# Editing a nanobody against a Phytophthora RxLR effector

An asparagine in a helix of the target, an RxLR effector protein from Phytophthora parasitica, draws hydrogen bonds from across the CDR loops of the starting nanobody. The structures and outcomes described here all come from computational prediction of the interface, and none is measured.

Target sequence: MFSSSVSKAASKKYLRNSDIYDKMLPDNSKYLETLAVWKTQEYSIGKVERAMKKLDRDSDEITYITNGYKAFLESGNVRLK

Starting nanobody (125 residues): QVQLVESGGGVVQPGRSLRLSCAASGSTFIILNMGWYRQAPGKQRELVASIRPFGGYTNYADSVKGRFTISRDNSKNTMYLQMNSLKPEDTAVYYCYAVTLQDLIRYGSDDYAYWGQGTQVTVSS

Co-folded model of the target and the binder:
Amino acid sequence: MFSSSVSKAASKKYLRNSDIYDKMLPDNSKYLETLAVWKTQEYSIGKVERAMKKLDRDSDEITYITNGYKAFLESGNVRLK
Amino acid sequence: QVQLVESGGGVVQPGRSLRLSCAASGSTFIILNMGWYRQAPGKQRELVASIRPFGGYTNYADSVKGRFTISRDNSKNTMYLQMNSLKPEDTAVYYCYAVTLQDLIRYGSDDYAYWGQGTQVTVSS
Repeated sequence: MFSSSVSKAASKKYLRNSDIYDKMLPDNSKYLETLAVWKTQEYSIGKVERAMKKLDRDSDEITYITNGYKAFLESGNVRLK
Repeated sequence: QVQLVESGGGVVQPGRSLRLSCAASGSTFIILNMGWYRQAPGKQRELVASIRPFGGYTNYADSVKGRFTISRDNSKNTMYLQMNSLKPEDTAVYYCYAVTLQDLIRYGSDDYAYWGQGTQVTVSS
């Protein structure tokens, strides 16, 4: 059992890595796979947005990813092939 | 549903330029990528260029690299294909396509796209 403070620090470290976004942005399969991971980890859209802003990512990239994650969460579909 | 409308085709001499446009409209969808295919008479449809909705992620067929440039205005959901140094071999019907996030999620694949009706490009002297 992990404390919430440890879980919060791990999610910040994970999400504050530009490599995640560099890999998902050009690749539809990686984009979808990453959104599914975020849903499983129960990351909020706001947490992702704040992490991307901290990394100084372009606003178009942030909008593309946060709108996509919102649509993914609203779909309820997690089956990926 | 997403609807795609192409424009900008025409007849030009070799070495000249054309700019194609593809405007996407419809219900609220998130477009993941858009692009152009072309089909010449008696030939299979081939990919020309594709673009993601953000900064600089593009792909080109080898036959058009250095001559064609794809671009996108996300605020207008419109994509463009600048076609320079046109050759008779570029003569074809050009079709735009779009892949949505909703269909990627639904089908688990980006093999499903919306297509425009096509615009004719003819390069002849």

Numbering is sequential along each chain and follows no antibody scheme. That asparagine is the target's Asn28, and the site extends from its Leu25 and Pro26 to a helical face bearing Tyr64, Gly68 and Phe72. Each round edits the nanobody and is compared with the parent sequence, the best design up to that point.

## Round 1: L101F

With L101F in CDR3, the modelled interface deteriorates. Leu101 lies against the target's Tyr31 and Gly68, whereas the phenylalanine variant cannot be placed reliably. Glycine lets a neighbour come close to the helix backbone, and a rigid ring may not fit there.

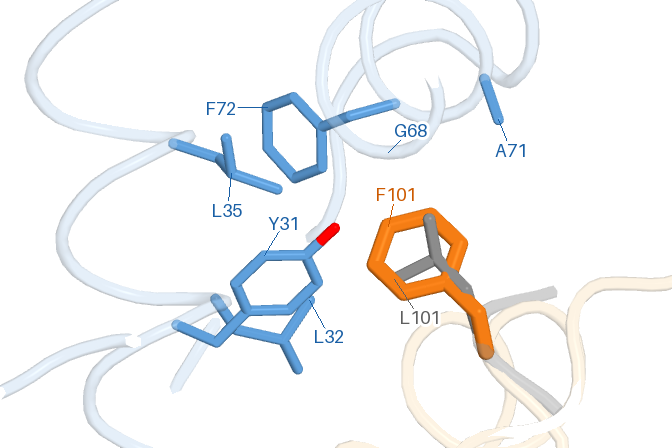
L101F near the target's Tyr31 and Gly68, with the old side chain gray, the new one orange and target residues blue. Dashes in these pictures mark polar contacts in a single prediction; a bond that most other predictions lack is treated as absent in the text.

## Round 2: L32W and R106Q

Together, L32W in CDR1 and R106Q in CDR3 are predicted to be harmless, but are not kept. Tryptophan retains leucine's packing on the target's Tyr31 and Tyr64 and hydrogen-bonds to Asn28, while the binder's Asn33 loses its own bond to that residue. Position 106 makes no lasting contact either way.

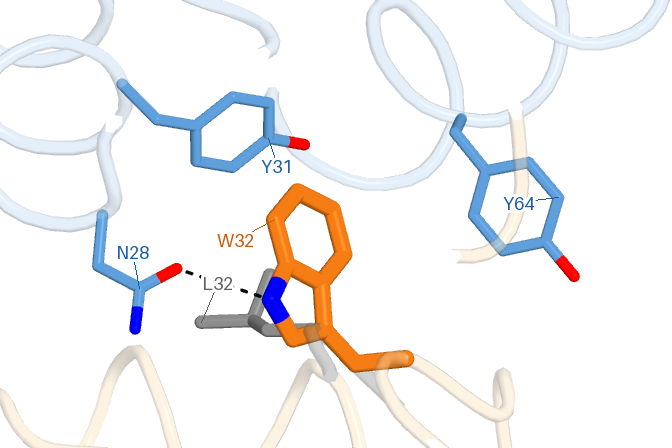
L32W beside the target's Asn28, Tyr31 and Tyr64.

## Round 3: I105Q

The I105Q variant is predicted to bind more weakly. Ile105 of CDR3 rests on the target's Leu32 and Phe72, and glutamine leaves the pose uncertain. A polar amide is probably a poor partner for this hydrophobic patch.

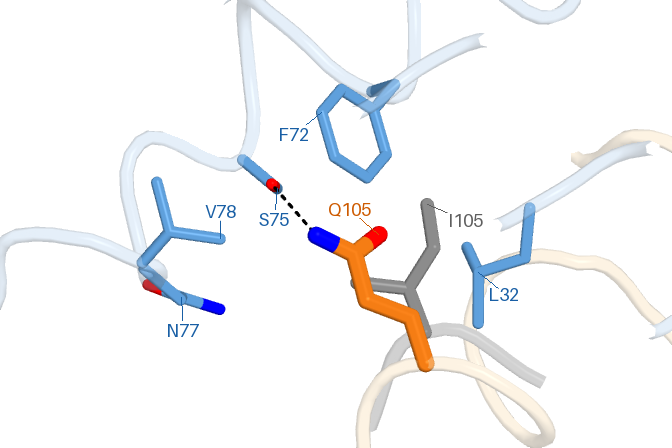
I105Q near the target's Leu32 and Phe72.

## Round 4: R52T

R52T, in CDR2, is predicted to be harmful. Arg52 lies along the target's Leu25 and Pro26 and hydrogen-bonds to Asn28, Tyr64 and the Leu25 backbone. Threonine yields no dependable pose, plausibly because it is too short to reach these partners.

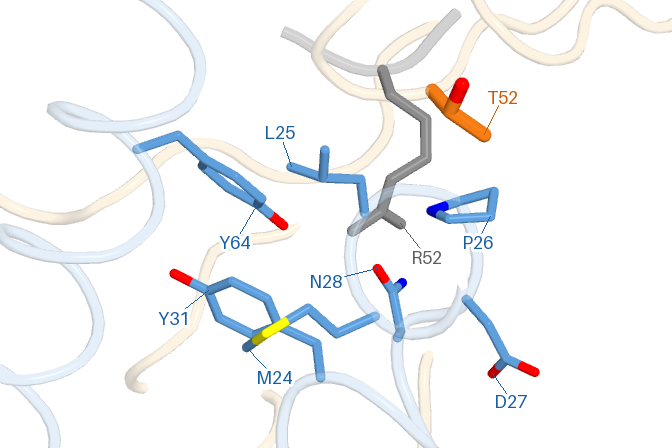
R52T near the target's Leu25, Pro26, Asn28 and Tyr64.

## Round 5: L101Y

The modelled interface deteriorates sharply with L101Y. Leucine's fit against the target's Tyr31 and Gly68 gives way to an unsettled pose, as it does with phenylalanine, which suggests that the ring is the difficulty.

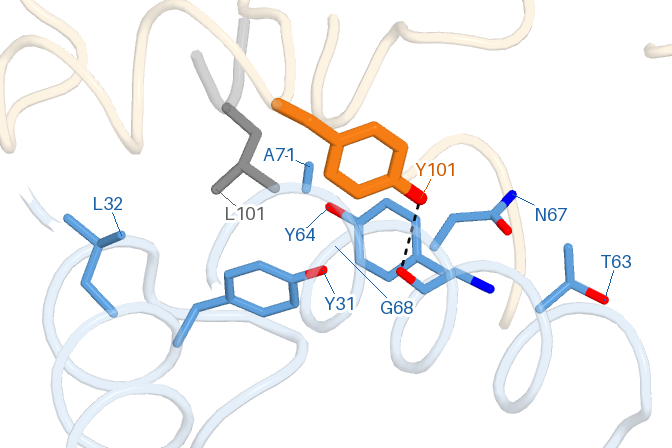
L101Y near the target's Tyr31, Tyr64 and Gly68.

## Round 6: N33S

N33S, in CDR1, is predicted to be harmless, and the parent sequence stays. Serine's hydroxyl can stand in for the asparagine amide, and the hydrogen bond to the target's Asn28 survives.

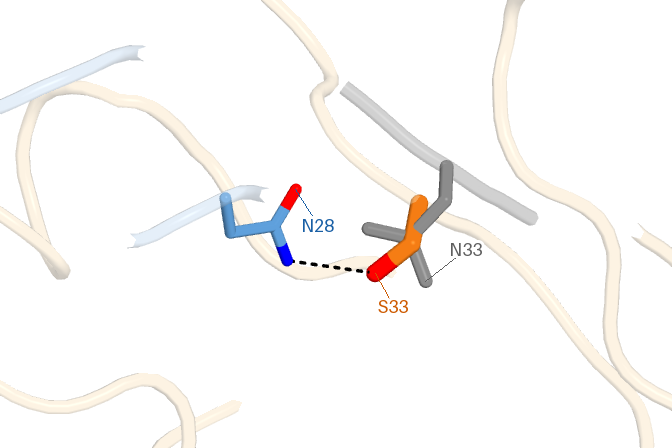
N33S beside the target's Asn28.

## Round 7: R52K and F54I

With R52K and F54I in CDR2, the nanobody is predicted to bind more tightly, and both edits are carried forward. Lysine keeps arginine's packing on the target's Leu25 and Pro26 and its bond to Asn28, but gives up the bonds to Tyr64 and the Leu25 backbone. Isoleucine, like phenylalanine, touches the target's Leu25 and Tyr64, and it adds Asp60 and Glu61. The wider contact may help, although neither edit can be credited alone.

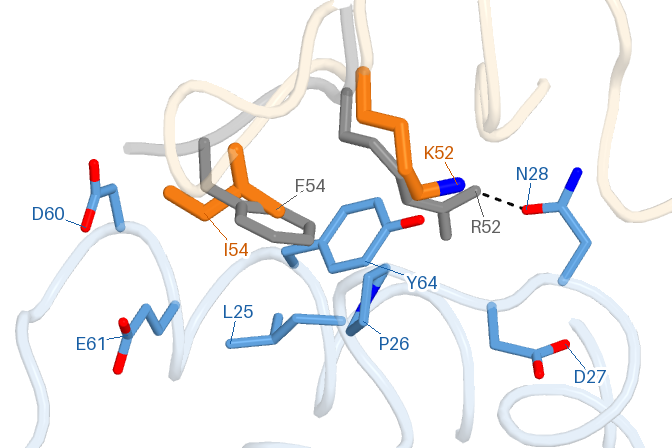
R52K and F54I among the target's Leu25, Asn28, Asp60, Glu61 and Tyr64.

## Round 8: D111E

D111E leaves the modelled interface essentially unchanged and is not adopted. Neither acidic side chain at this CDR3 position engages the target steadily.

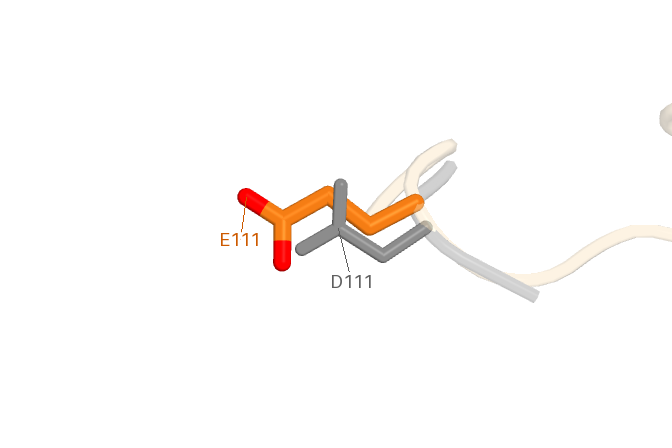
D111E, with no target residue close enough to draw.

## Round 9: Y57H and L104S

Pairing Y57H in CDR2 with L104S in CDR3 is predicted to be harmful. Histidine preserves tyrosine's contacts with the target's Leu25 and Pro26. Serine still touches the target's Leu32 but loses leucine's packing on Asn28, a possible cause that this pair cannot isolate.

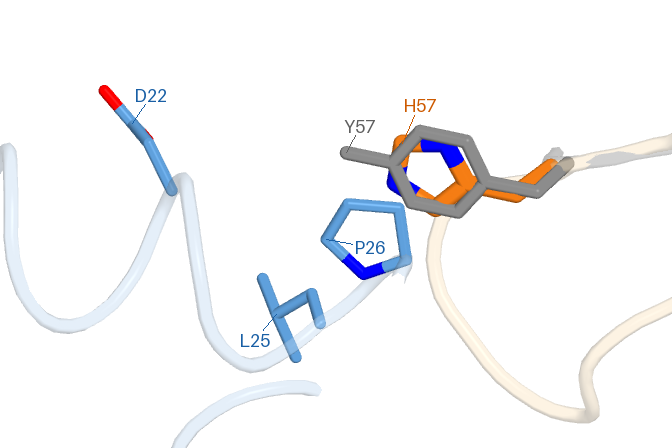
Y57H beside the target's Leu25 and Pro26.

## Round 10: P53W and I105V

The variant carrying P53W in CDR2 and I105V is predicted to bind more weakly. Tryptophan meets the target's Tyr64, as proline does, while valine keeps Phe72 and trades Ser75 for Val78. The binder's Ile30 gains Tyr64, and its Lys52 leaves Leu25. These exchanges do not clearly explain the decline.

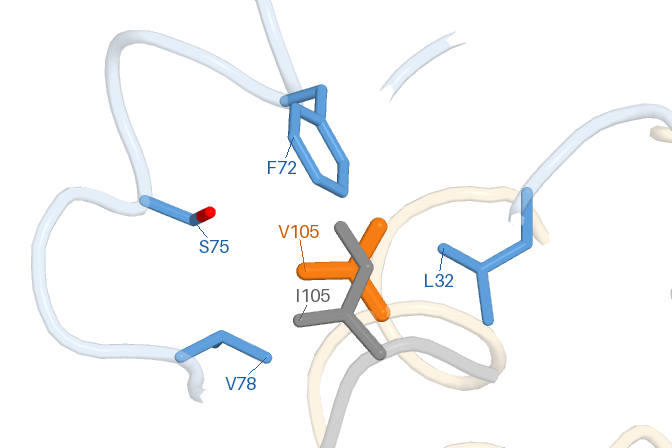
I105V near the target's Phe72, Ser75 and Val78.

## Round 11: Y57I and L101V

Under Y57I and L101V, the modelled interface deteriorates greatly. Isoleucine keeps the target's Pro26 but loses Leu25, and valine keeps Tyr31 but loses Gly68. The binder's Lys52 also slips off Leu25, though Ile105 picks up the target's Leu32 and Ala71. Either smaller side chain may leave a gap.

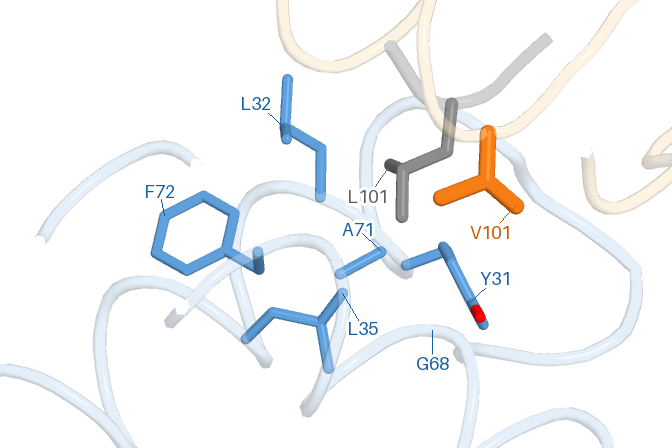
L101V near the target's Tyr31 and Gly68.

## Round 12: L32G

With L32G the modelled interface improves, giving a new parent sequence. The binder's leucine packs against the target's Asn28, Tyr31 and Tyr64, whereas glycine only grazes Tyr64, and the pose shifts. The binder's Ile30 and Leu101 now reach Tyr64, and Ile105 reaches Ala71. Its Asn33 and Lys52 lose their bonds to Asn28, and Lys52 leaves Leu25. The benefit may come from this reseating; simple crowding is a doubtful explanation, since tryptophan is tolerated in round 2.

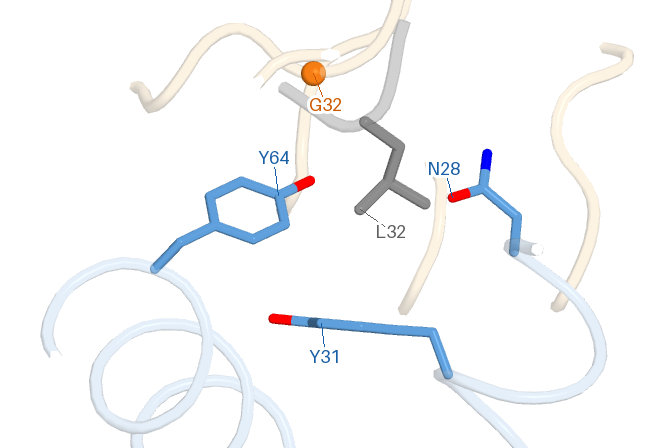
L32G beside the target's Asn28, Tyr31 and Tyr64.

## Round 13: I105Y

I105Y is predicted to be very harmful. Ile105 now sits on the target's Ala71 and Phe72, and with tyrosine no reliable arrangement emerges. Taken with glutamine, this suggests that the patch favors a compact, wholly nonpolar side chain.

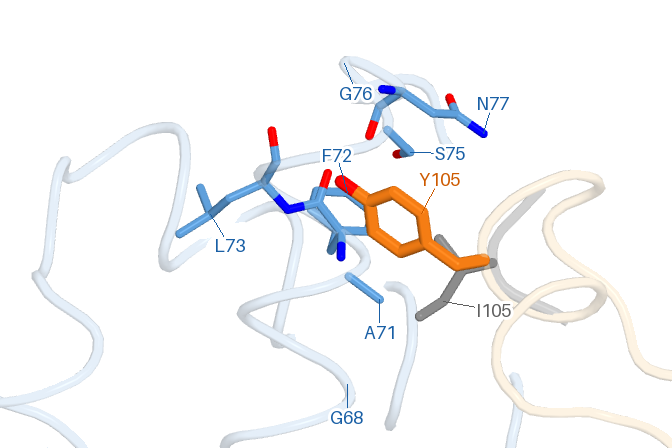
I105Y laid onto the earlier design's pose, near the target's Ala71 and Phe72.

## Round 14: D110G

After D110G in CDR3, the nanobody is predicted to bind far more weakly. Asp110 hydrogen-bonds to the target's Asn28, and glycine makes no lasting contact. Losing that bond probably matters, especially with the binder's Asn33 and Lys52 no longer bonded there, and glycine may also loosen the loop.

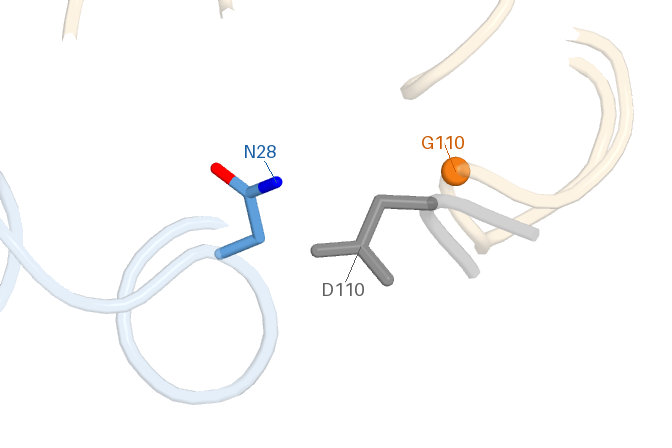
D110G beside the target's Asn28.

## Round 15: L101F

Applied to the current parent sequence, L101F makes the modelled interface deteriorate severely. Leu101 now nestles among the target's Tyr31, Tyr64, Asn67 and Gly68, and phenylalanine again leaves the placement uncertain. The shifted pose seems no more accommodating of a ring.

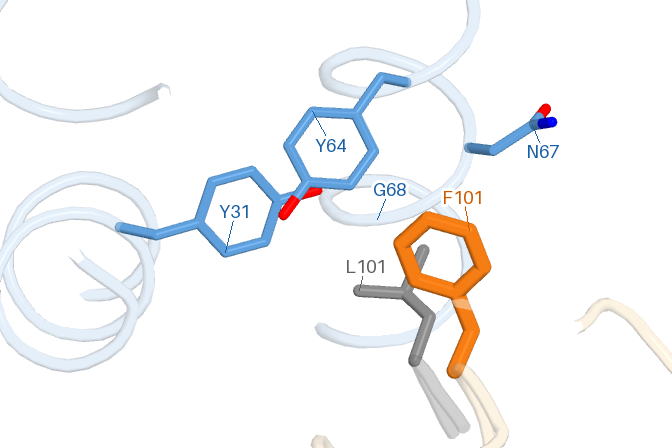
L101F among the target's Tyr31, Tyr64, Asn67 and Gly68.

## Round 16: L101Y and L104P

Combining L101Y and L104P is predicted to be strongly harmful. In the parent sequence, Leu101 fills the space by the target's Tyr31 and Gly68, and Leu104 covers the target's Asn28 and Leu32; the variant has no trustworthy pose. Tyrosine is already unfavorable alone, so any further cost from proline constraining the loop is unknown.

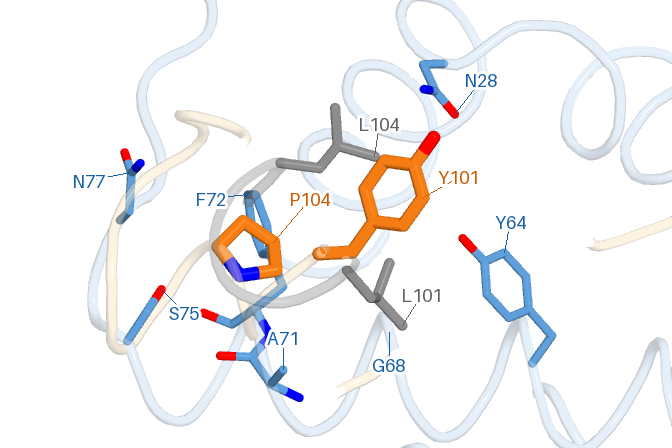
L101Y and L104P laid onto the earlier design's pose, near the target's Asn28, Tyr64 and Gly68.

## Round 17: L101Q

L101Q is predicted to be harmless, though it is not carried forward. Glutamine keeps leucine's packing on the target's Tyr64 and Gly68, drops Asn67, and hydrogen-bonds to Tyr31 and the Tyr64 backbone. The binder's Leu104 also gains Tyr31. Flexible and near leucine in size, glutamine may make up for lost packing with polar bonds.

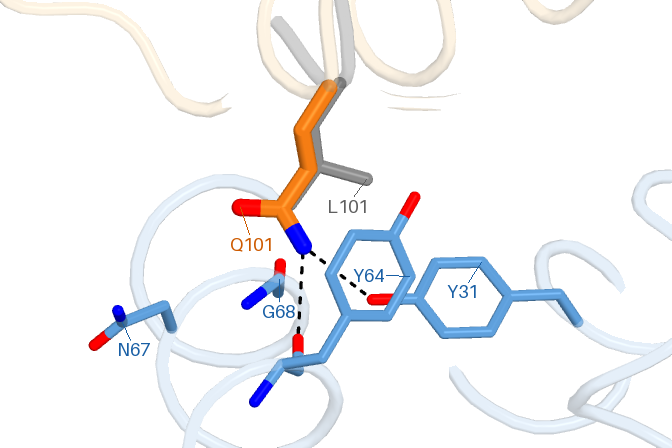
L101Q among the target's Tyr31, Tyr64, Asn67 and Gly68.

## Round 18: Y57W and L104I

With Y57W and L104I, predicted binding is much weaker. Tyr57 rests on the target's Pro26, and Leu104 on the target's Asn28 and Leu32, but the variant cannot be positioned with confidence. Either the larger ring or isoleucine's branching near the backbone could be responsible.

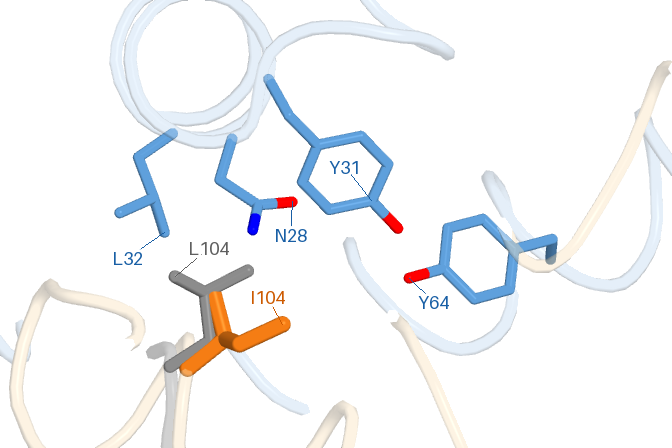
L104I near the target's Asn28, Tyr31 and Leu32.

## Round 19: P53V

P53V is predicted to be helpful and is kept. Proline touches the target's Tyr64, whereas valine has no steady partner. The binder's Asn33 and Lys52, however, regain their hydrogen bonds to Asn28, and Lys52 also bonds to the Leu25 backbone. The effect appears indirect, perhaps because removing proline's constraint lets CDR2 settle differently.

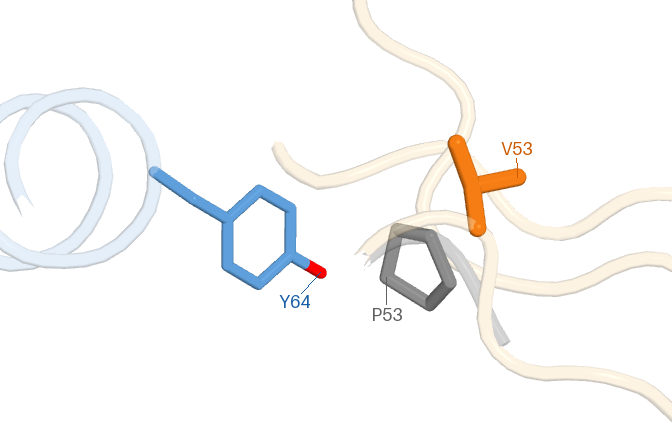
P53V near the target's Tyr64.

## The resulting design

The best design carries L32G, R52K, P53V and F54I. Its interface is modelled with confidence, and it is predicted to bind far more tightly than the starting nanobody.

Final sequence: QVQLVESGGGVVQPGRSLRLSCAASGSTFIIGNMGWYRQAPGKQRELVASIKVIGGYTNYADSVKGRFTISRDNSKNTMYLQMNSLKPEDTAVYYCYAVTLQDLIRYGSDDYAYWGQGTQVTVSS

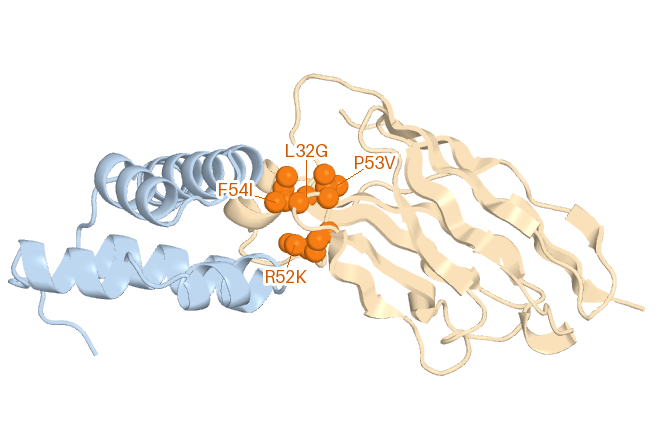
The final complex, with the target pale blue, the binder pale orange and the side chains that differ from the start as orange spheres.

## What this target wants from a binder

The predictions favor polar partners around the target's Asn28: aspartate at binder position 110, a long basic side chain at 52, and asparagine or serine at 33. Along the helical face, they favor aliphatic packing, with the binder's Ile30 on Tyr64 and Asn67, Ile54 on Asp60, Glu61 and Tyr64, and Ile105 on Gly68, Ala71 and Phe72. Binder position 101, between the target's Tyr31 and Gly68, suits leucine or the similarly sized glutamine.

The binder's Tyr57, over the target's Leu25 and Pro26, and its Leu104, over the target's Asn28, Tyr31 and Leu32, seem best retained, although they are only edited in pairs. Glycine at binder position 32 and valine at 53 are favored, apparently for how they let their neighbours sit. The predictions argue against aromatic rings at 101, glutamine or tyrosine at 105, threonine at 52 and glycine at 110.